# Reading a Helix End: A Nanobody Against a Winged Helix-Turn-Helix Domain

Near the end of one target helix sat a leucine that met the binder in two ways: its side chain offered a greasy surface, and its backbone was open to hydrogen bonding. Around it lay more hydrophobic helix residues, a neighboring asparagine, a glutamate further along, and the flexible start of the target chain.

The target was a winged helix-turn-helix domain-containing protein from Bacillota, a member of a fold family best known for binding DNA. The binder was a nanobody, numbered here sequentially along its chain.

Target sequence: MNQSFSLGDLYIDYDKRIVTVVGKAVHLTPIEYRIIVLLSLNAGTVLTHEFLCRELWGPYAGKSKALRVNVANLRRKIEKNTADPQYILTEMGVGYRMLEEI

Starting binder sequence: EVQLLESGGGLVQAGDSLRLSCAASGRTSSIKGMGWFRQAPGKEREFVAAIILGLDTTYYADSVKGRFTISRDNAKNTVYLQMNSLKPEDTAIYYCAAARGGLAGRYPLPDEYDYWGQGTQVTVSS

Here is the predicted structure of the unmutated complex.
């Protein structure tokens, strides 16, 4: 069964919960890790703000600002240039999407 | 390709337990989620349970919540459905299904699953 994800220099071992970029381990908070896993498992599909917030904080979570901050923090750790992201794209007004290929 | 083989079905009495197994073989590294569906005679196939690999998040139909548990073993090529407190209305053919694509909250939808087993019969007598 699927135990890993690779896209460019990004690698995720779902079993060990390890994320590397250019072969170097990247420390992610629990929320950041859940975001990258949700996005990578659904690469190519836009995950809405509402869906992500529900998965991260439950059906009564109302804090969409927390999502944007956590995605920004995640991008700073995995993107070469956060102004021109290569892995996690913002779909304006909708949510976020991980690319399937670079 | 991926092949799924269910086992563990049978005839039991109401209140009994059964454990279904689904062994996956072939190109299993591509599977991102697995689920169980069931179909009673004359009815549409219905969602029972799903497990999303990577996070090990589980989901259940309301009708089985609290009674059924989906899990996977450490080998990660087998998924189980532990069915406790079985009722006559649980009688159905149970199918294992696997998805290569992300399910993104669409885990109850059969069309989101790429591979299907042949099914195993579960019959619960009163």
């Amino acid at each position: 069964m699927n135990q890993s994800f690779s896209l460019g220099d990004l690698y995720i071992d779902y079993d060990k919960r390890i994320v590397t970029v250019v072969g170097k381990a990247v420390h992610l908070t629990p929320i950041e890790y859940r975001i990258i896993v949700l996005l990578s498992l659904n690469a190519g599909t836009v995950l809405t703000h509402e869906f992500l917030c529900r998965e991260l904080w439950g059906p009564y979570a109302g804090k969409s600002k927390a999502l944007r901050v956590n995605v920004a923090n995640l991008r700073r750790k995995i993107e070469k240039n956060t102004a021109d992201p290569q892995y996690i794209l913002t779909e304006m007004g909708v949510g976020y999407r991980m690319l399937e290929e670079i | 390709e991926v092949q799924l083989l269910e086992s563990g079905g049978g005839l039991v009495q109401a209140g009994d337990s059964l454990r279904l197994s689904c062994a996956a073989s072939g190109r299993t590294s591509s599977i991102k989620g697995m689920g169980w569906f069931r179909q009673a005679p004359g009815k549409e196939r219905e969602f029972v349970a799903a497990i999303i690999l990577g996070l090990d998040t589980t989901y259940y139909a309301d009708s089985v919540k609290g009674r059924f548990t989906i899990s996977r073993d450490n080998a990660k090529n087998t998924v189980y459905l532990q069915m406790n407190s079985l009722k006559p209305e649980d009688t159905a053919i149970y199918y294992c299904a696997a998805a290569r694509g992300g399910l993104a909250g669409r885990y109850p939808l059969p069309d989101e699953y790429d591979y299907w087993g042949q099914g195993t019969q579960v019959t619960v007598s009163s």

The leucine was the target's L41. In the starting model, the binder's G102 paired with it backbone to backbone, while L103 and A104 made backbone hydrogen bonds to the target's N42. All three belonged to CDR3, the third binding loop. From CDR2, L55 packed on the target's R34, V37 and L38, and Y59 hydrogen-bonded to E55. CDR1 lay along the target's first residues, M1 and N2.

Nothing here was tested at the bench: the structures and the effects on binding were all computed, and whether any design really binds is unknown. Each trial was compared with the running best, which changed only when a trial surpassed it.

## 1. T28W, K32H and A104V

The predicted binding call for T28W, K32H and A104V together was a loss, and a large one; the starting design remained the running best. In CDR1, T28 had used its side chain to hydrogen-bond to the backbone of the target's M1, and K32 had packed on N2 and L41. In CDR3, A104 had held N42 through its backbone. The model gave no reliable placement for the three new residues. Trading a small hydroxyl side chain for a bulky aromatic one at position 28 may have contributed, but the trial did not separate the three effects.

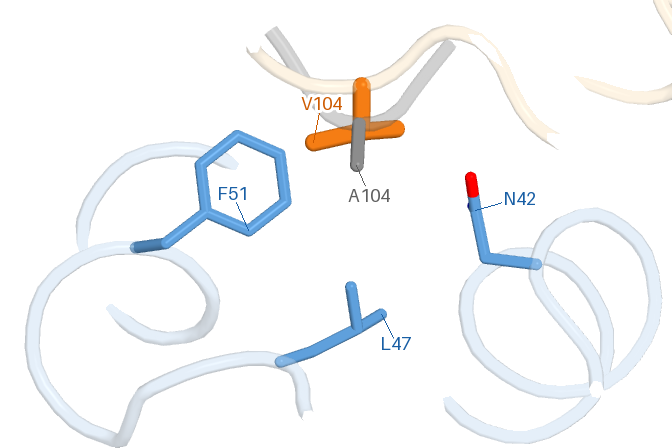
A104V in close-up, with the old side chain gray, the new one orange and the target's N42, L47 and F51 blue. Here and below, any dashes link polar atoms that lie close in one sampled model; the description keeps to bonds found in a majority of the models.

## 2. L53R and A104G

With L53R and A104G, the interface with the target was predicted to be much less stable, so the starting design stayed in place. L53, in CDR2, had packed on the target's M1, a contact between two hydrophobic side chains. Arginine put a positive charge there, which plausibly suited M1 poorly. A104G kept a backbone that could in principle still reach N42, but the new pose was too uncertain to show whether it did. The shares of the two replacements remained unknown.

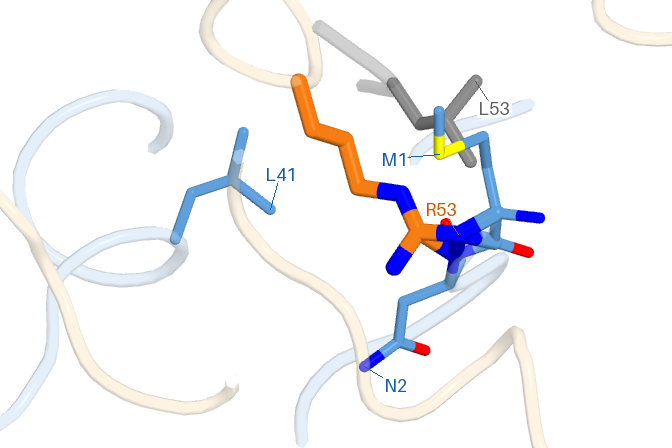
L53R in close-up, with the target's M1, N2 and L41.

## 3. L53I and R106G

The model said that L53I and R106G greatly weakened the interface with the target, and the running best did not change. Isoleucine matched leucine in size and greasiness, so the lost contact between L53 and M1 was not an obvious cause. R106, in CDR3, had only grazed the target's T45, and glycine removed its long, charged side chain. Neither old contact readily explained so large a predicted loss, and the new arrangement could not be modelled with confidence.

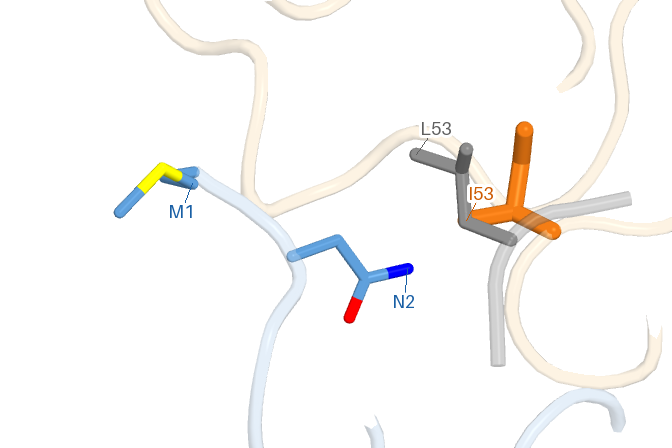
L53I in close-up, with the target's M1 and N2.

## 4. G33A and G101K

With G33A and G101K, the overall complex seemed more tightly bound in the prediction, a plain gain. Both replacements were carried forward in the new running best. The contacts offered little explanation. Position 33, in CDR1, had no steady contact with the target before or after. Position 101, in CDR3, touched L41 only lightly in both models, although lysine brought a long, positively charged side chain to the edge of the site. The gain belonged to the pair, not to either member.

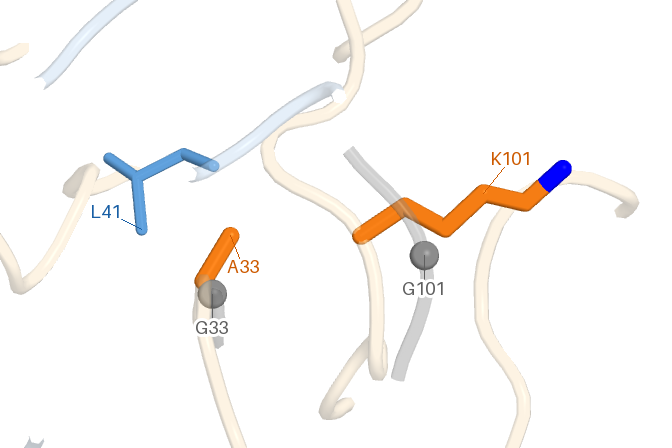
G33A and G101K in close-up, with the target's L41.

## 5. L53F, G102P and L103Q

L53F, G102P and L103Q yielded a binder that, compared to the running best, was predicted to grip the target far less firmly; the running best was kept. L53 had packed on M1, G102 had paired with the backbone of L41, and L103 had made a backbone hydrogen bond to N42. None of the replacements could be placed dependably. Proline has no backbone N–H and is far stiffer than glycine, so G102P was a plausible source of trouble, though not an isolated one.

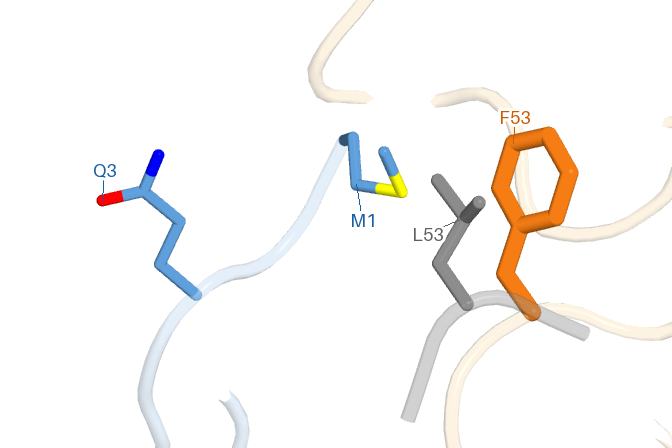
L53F in close-up, with the target's M1 and Q3.

## 6. I31L and G102N

Carrying I31L and G102N, the binder formed an interaction with the target that was predicted to be much weaker than that of the running best, which therefore stood. In CDR1, I31 had hydrogen-bonded through its backbone to the target's Q3. Leucine was a close match in size and character. At 102, asparagine added a polar side chain where glycine had none, perhaps crowding the backbone pairing with L41. The model did not settle on a pose that could confirm this.

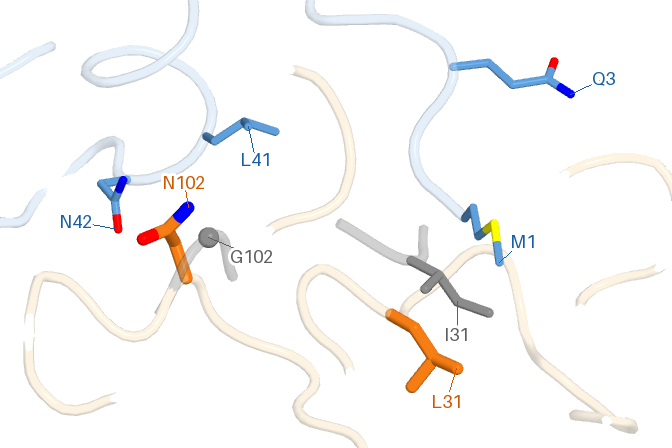
I31L and G102N in close-up, with the target's M1, Q3, L41 and N42.

## 7. L53I and Y59L

The predicted binding call for L53I with Y59L was a loss, plain rather than large, and the running best went unchanged. Y59, in CDR2, had both hydrogen-bonded to the target's E55 and packed against it. Leucine could offer a greasy surface but no side-chain hydrogen bond, a likely disadvantage beside a charged glutamate. L53I, which replaced a residue packed on M1, changed at the same time, so the loss could not be assigned to Y59L alone.

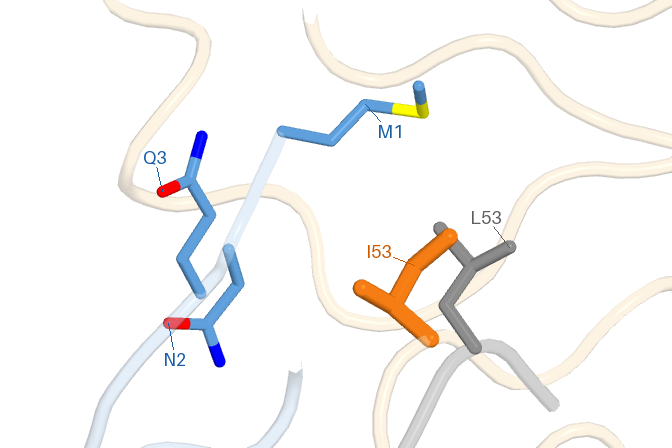
L53I in close-up, with the target's M1, N2 and Q3.

## 8. L103N and A104R

With L103N and A104R, the interface was predicted to be far less stable, and the running best held. These neighbors in CDR3 had each made a backbone hydrogen bond to the target's N42. The replacements exchanged a greasy side chain for a polar one and a very small side chain for a long, charged one. That added size and charge may have disturbed the close approach of the loop, but no trustworthy pose showed how.

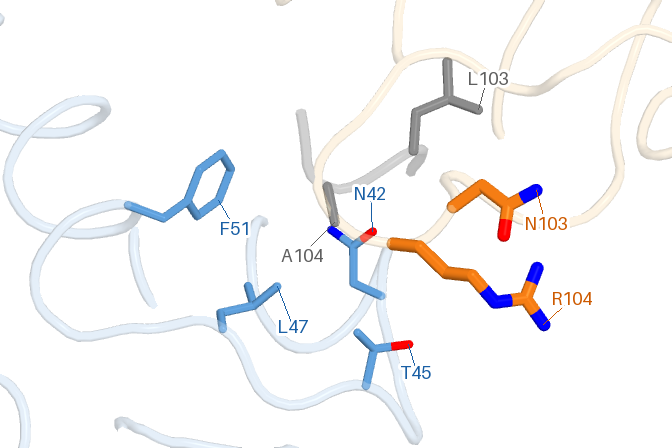
L103N and A104R in close-up, with the target's N42, T45, L47 and F51.

## 9. G54S, G102N and L103D

The model said that G54S, G102N and L103D together greatly weakened the interface, leaving the running best as it was. In CDR2, G54 had lightly touched the target's Y14, Y33, V37 and L41. In CDR3, G102 had paired with L41 and L103 had bonded to N42, both through the backbone. All three replacements introduced polar side chains, one of them negatively charged, beside a partly greasy surface. That was a reasonable suspicion, but the uncertain model could not test it.

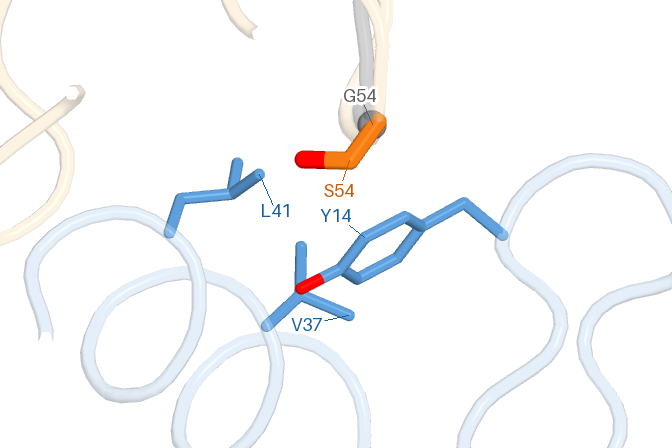
G54S laid onto the earlier design's pose, with the target's Y14, V37 and L41.

## 10. Y59D, L103Y and A104G

With Y59D, L103Y and A104G, the overall complex seemed much more loosely bound in the prediction, and the running best was retained. Y59 had hydrogen-bonded to and packed on the target's E55. Aspartate set one negative charge near another, so repulsion was a likely cost. L103Y and A104G also altered the two residues whose backbones had held N42. With no dependable new pose, their effects could not be told apart from that of Y59D.

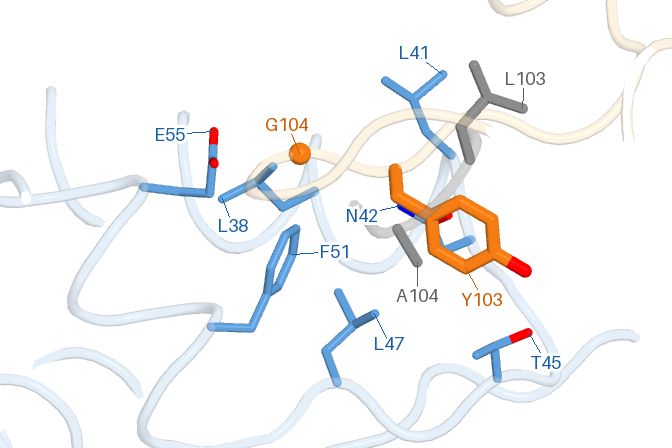
L103Y and A104G laid onto the earlier design's pose, with the target's L38, L41, N42, T45, L47, F51 and E55.

## 11. L53F, G54I and A104Y

L53F, G54I and A104Y yielded a binder that was predicted to grip the target far less firmly than the running best, which was not replaced. L53 had packed on M1, G54 had lightly touched the helix and Y14, and A104 had held N42 through its backbone. Every replacement was larger than the residue it displaced, so crowding was plausible, particularly where glycine and alanine had been. The model could not position the new side chains well enough to show which one mattered.

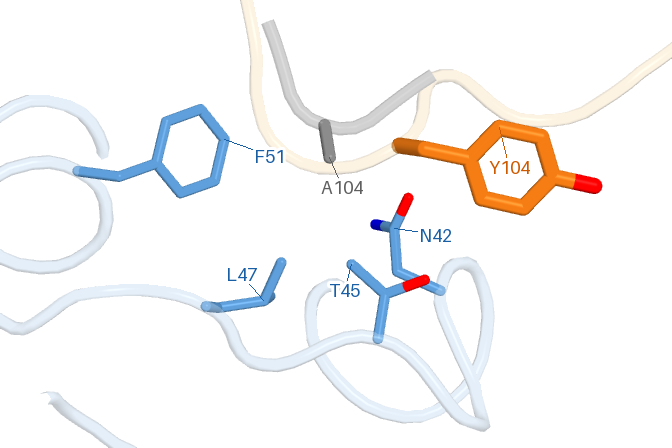
A104Y in close-up, with the target's N42, T45, L47 and F51.

## 12. L53F and G105Q

Carrying L53F and G105Q, the binder formed an interaction predicted to be much weaker than that of the running best, so neither replacement was kept. L53 had packed on M1, while G105, in CDR3, had only brushed the target's F51. Glutamine placed a sizeable polar side chain near that aromatic ring, a possible mismatch. Phenylalanine at 53 remained greasy, as leucine had been. The new pose was unclear, and the two effects stayed entangled.

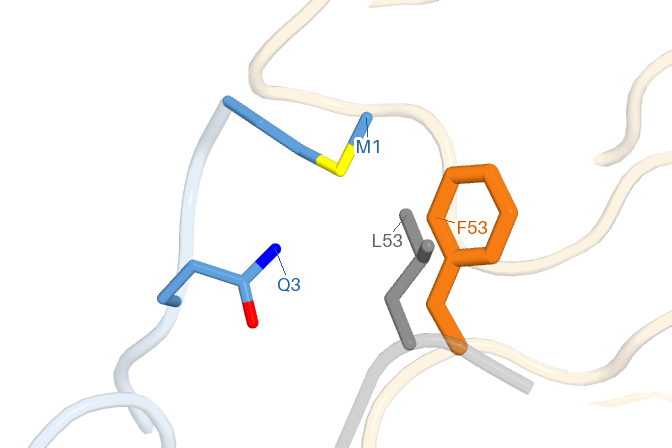
L53F in close-up, with the target's M1 and Q3.

## 13. T57N, G102S and L103V

The predicted binding call for T57N, G102S and L103V was a large loss, and the running best survived. T57, in CDR2, had made only slight contact with E55. G102 and L103 had contributed backbone hydrogen bonds to L41 and N42. Serine was small, but it still gave position 102 a side chain that glycine lacked, which may have hindered the close pairing with L41. No firm pose was available to separate this from the other two changes.

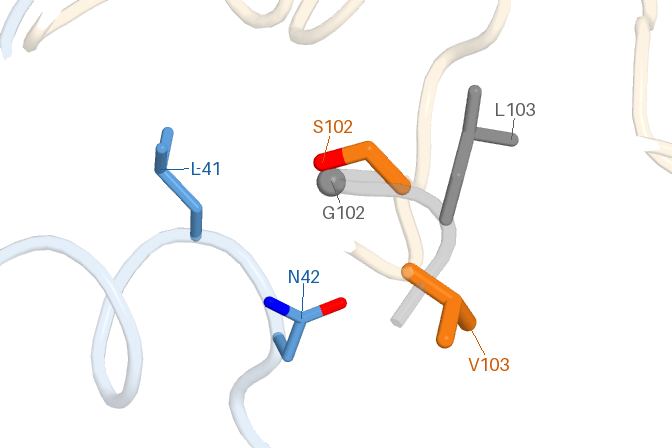
G102S and L103V laid onto the earlier design's pose, with the target's L41 and N42.

## 14. L53F and D111E

With L53F and D111E, the interface was predicted to be more stable, a plain gain, and both replacements entered the running best. F53 packed on the target's M1 as L53 had, with an aromatic ring in place of a smaller greasy side chain. E111, in CDR3, kept the negative charge of D111 and, like it, had no steady contact with the target. Elsewhere, K101 gained a side-chain hydrogen bond to the backbone of A43. That bond may have helped, but the trial did not show which replacement brought it about.

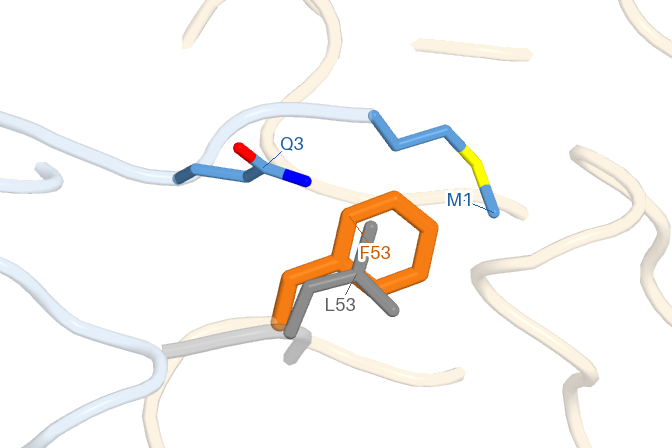
L53F in close-up, with the target's M1 and Q3.

## 15. G54A, P108Y and P110E

The model said that G54A, P108Y and P110E strengthened the interface, again a plain gain, and all three were carried forward. Where G54 had only skimmed V37 and L41, A54 packed on the target's Y14 and L41. Its small greasy side chain plausibly suited that spot. Positions 108 and 110, in CDR3, had no steady target contact before or after.

Other contacts shifted too. I31 and K32 gained hydrogen bonds to Q3, and L55 gained packing on L41 but lost it on R34. N77, in the framework, lost its hydrogen bond to the backbone of M1. The gain could not be credited to G54A alone.

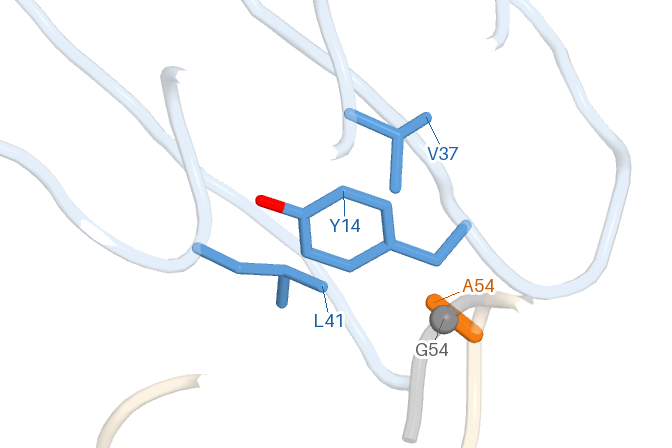
G54A in close-up, with the target's Y14, V37 and L41.

## 16. L55M and A104H

With L55M and A104H, the overall complex seemed much more loosely bound in the prediction, and the running best stayed. M55 still packed on V37, L38 and L41, just as L55 had. H104 preserved the backbone hydrogen bond to N42, but its packing moved from N42 to T45. Histidine's larger, more polar side chain may have fitted less well than alanine's. Even so, the modest change in contacts did not account for the size of the predicted loss.

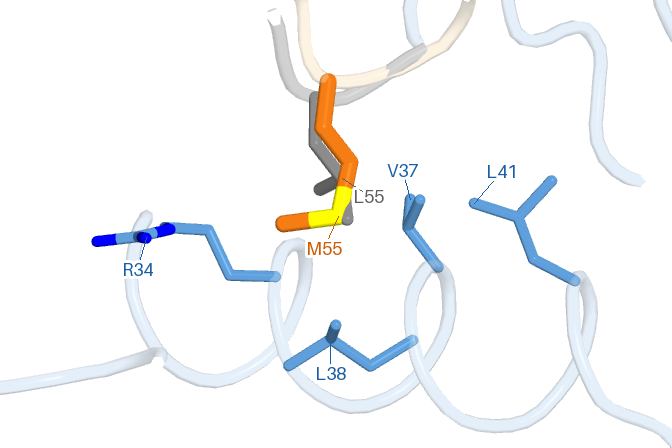
L55M in close-up, with the target's R34, V37, L38 and L41.

## 17. I31L and L55V

I31L and L55V yielded a binder that was predicted to grip the target far less firmly than the running best, and neither was adopted. L55 had packed on V37, L38 and L41; V55 kept only V37, plausibly because valine is shorter. L31 lost the backbone hydrogen bond to Q3 and merely brushed M1 and N2, while K32 lost its own hydrogen bond to Q3. Both ends of this contact network weakened together, so the loss could not be divided between them.

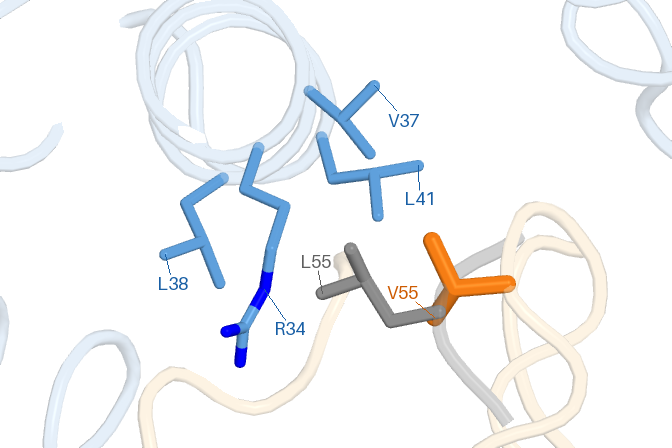
L55V in close-up, with the target's R34, V37, L38 and L41.

## The final design

The running best after trial 15 was the overall best. It carried G33A, L53F, G54A, G101K, P108Y, P110E and D111E, and was predicted to bind far better than the starting design.

Final binder sequence: EVQLLESGGGLVQAGDSLRLSCAASGRTSSIKAMGWFRQAPGKEREFVAAIIFALDTTYYADSVKGRFTISRDNAKNTVYLQMNSLKPEDTAIYYCAAARKGLAGRYYLEEEYDYWGQGTQVTVSS

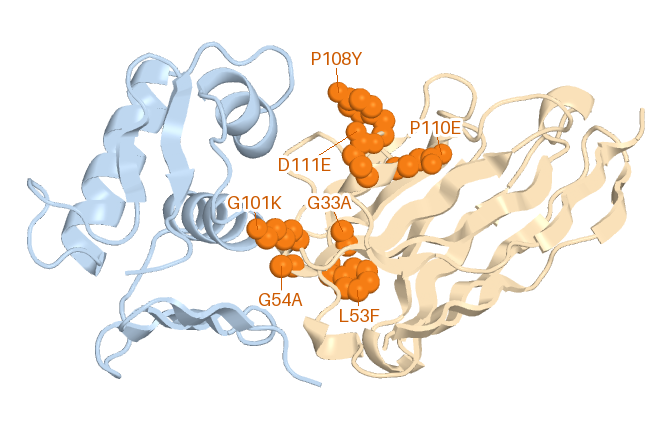
The whole final complex, with the target pale blue, the binder pale orange and the side chains that differ from the start shown as orange spheres.

## What this target wants from a binder

The predictions favored a greasy CDR2 surface against the target's helix. L55 covered V37, L38 and L41, and A54 added contact with Y14 and L41. Leucine at 55 was the safest choice: valine reached less of the helix, and methionine kept the contacts but appeared in a losing pair. At 54, alanine was part of a gain, while serine and isoleucine appeared only in losses.

In CDR3, the backbones of G102, L103 and A104 held L41 and N42. The predictions favored leaving all three alone. Every replacement tried there was part of a large loss, although never by itself. Glycine at 102 probably mattered for its lack of a side chain. At 103 and 104, no single property explained all the failures.

Charged and polar partners belonged at the edges. Y59 suited E55 through a hydrogen bond, and an acid there risked repulsion. K101 reached the backbone of A43 and, in the final model, formed a salt bridge with the target's E100. In CDR1, the backbones of S29 and I31 and the side chain of K32 all met Q3, a pattern worth preserving.

Position 53 called for more caution. Phenylalanine appeared in both losses and a gain, so its partners evidently mattered, and its contact with M1 was not among the main contacts of the final model. Arginine and isoleucine there appeared only in losses. The gains that included positions 33, 108, 110 and 111 had no direct contacts at those positions to explain them, and are best treated as predictions still in need of a reason.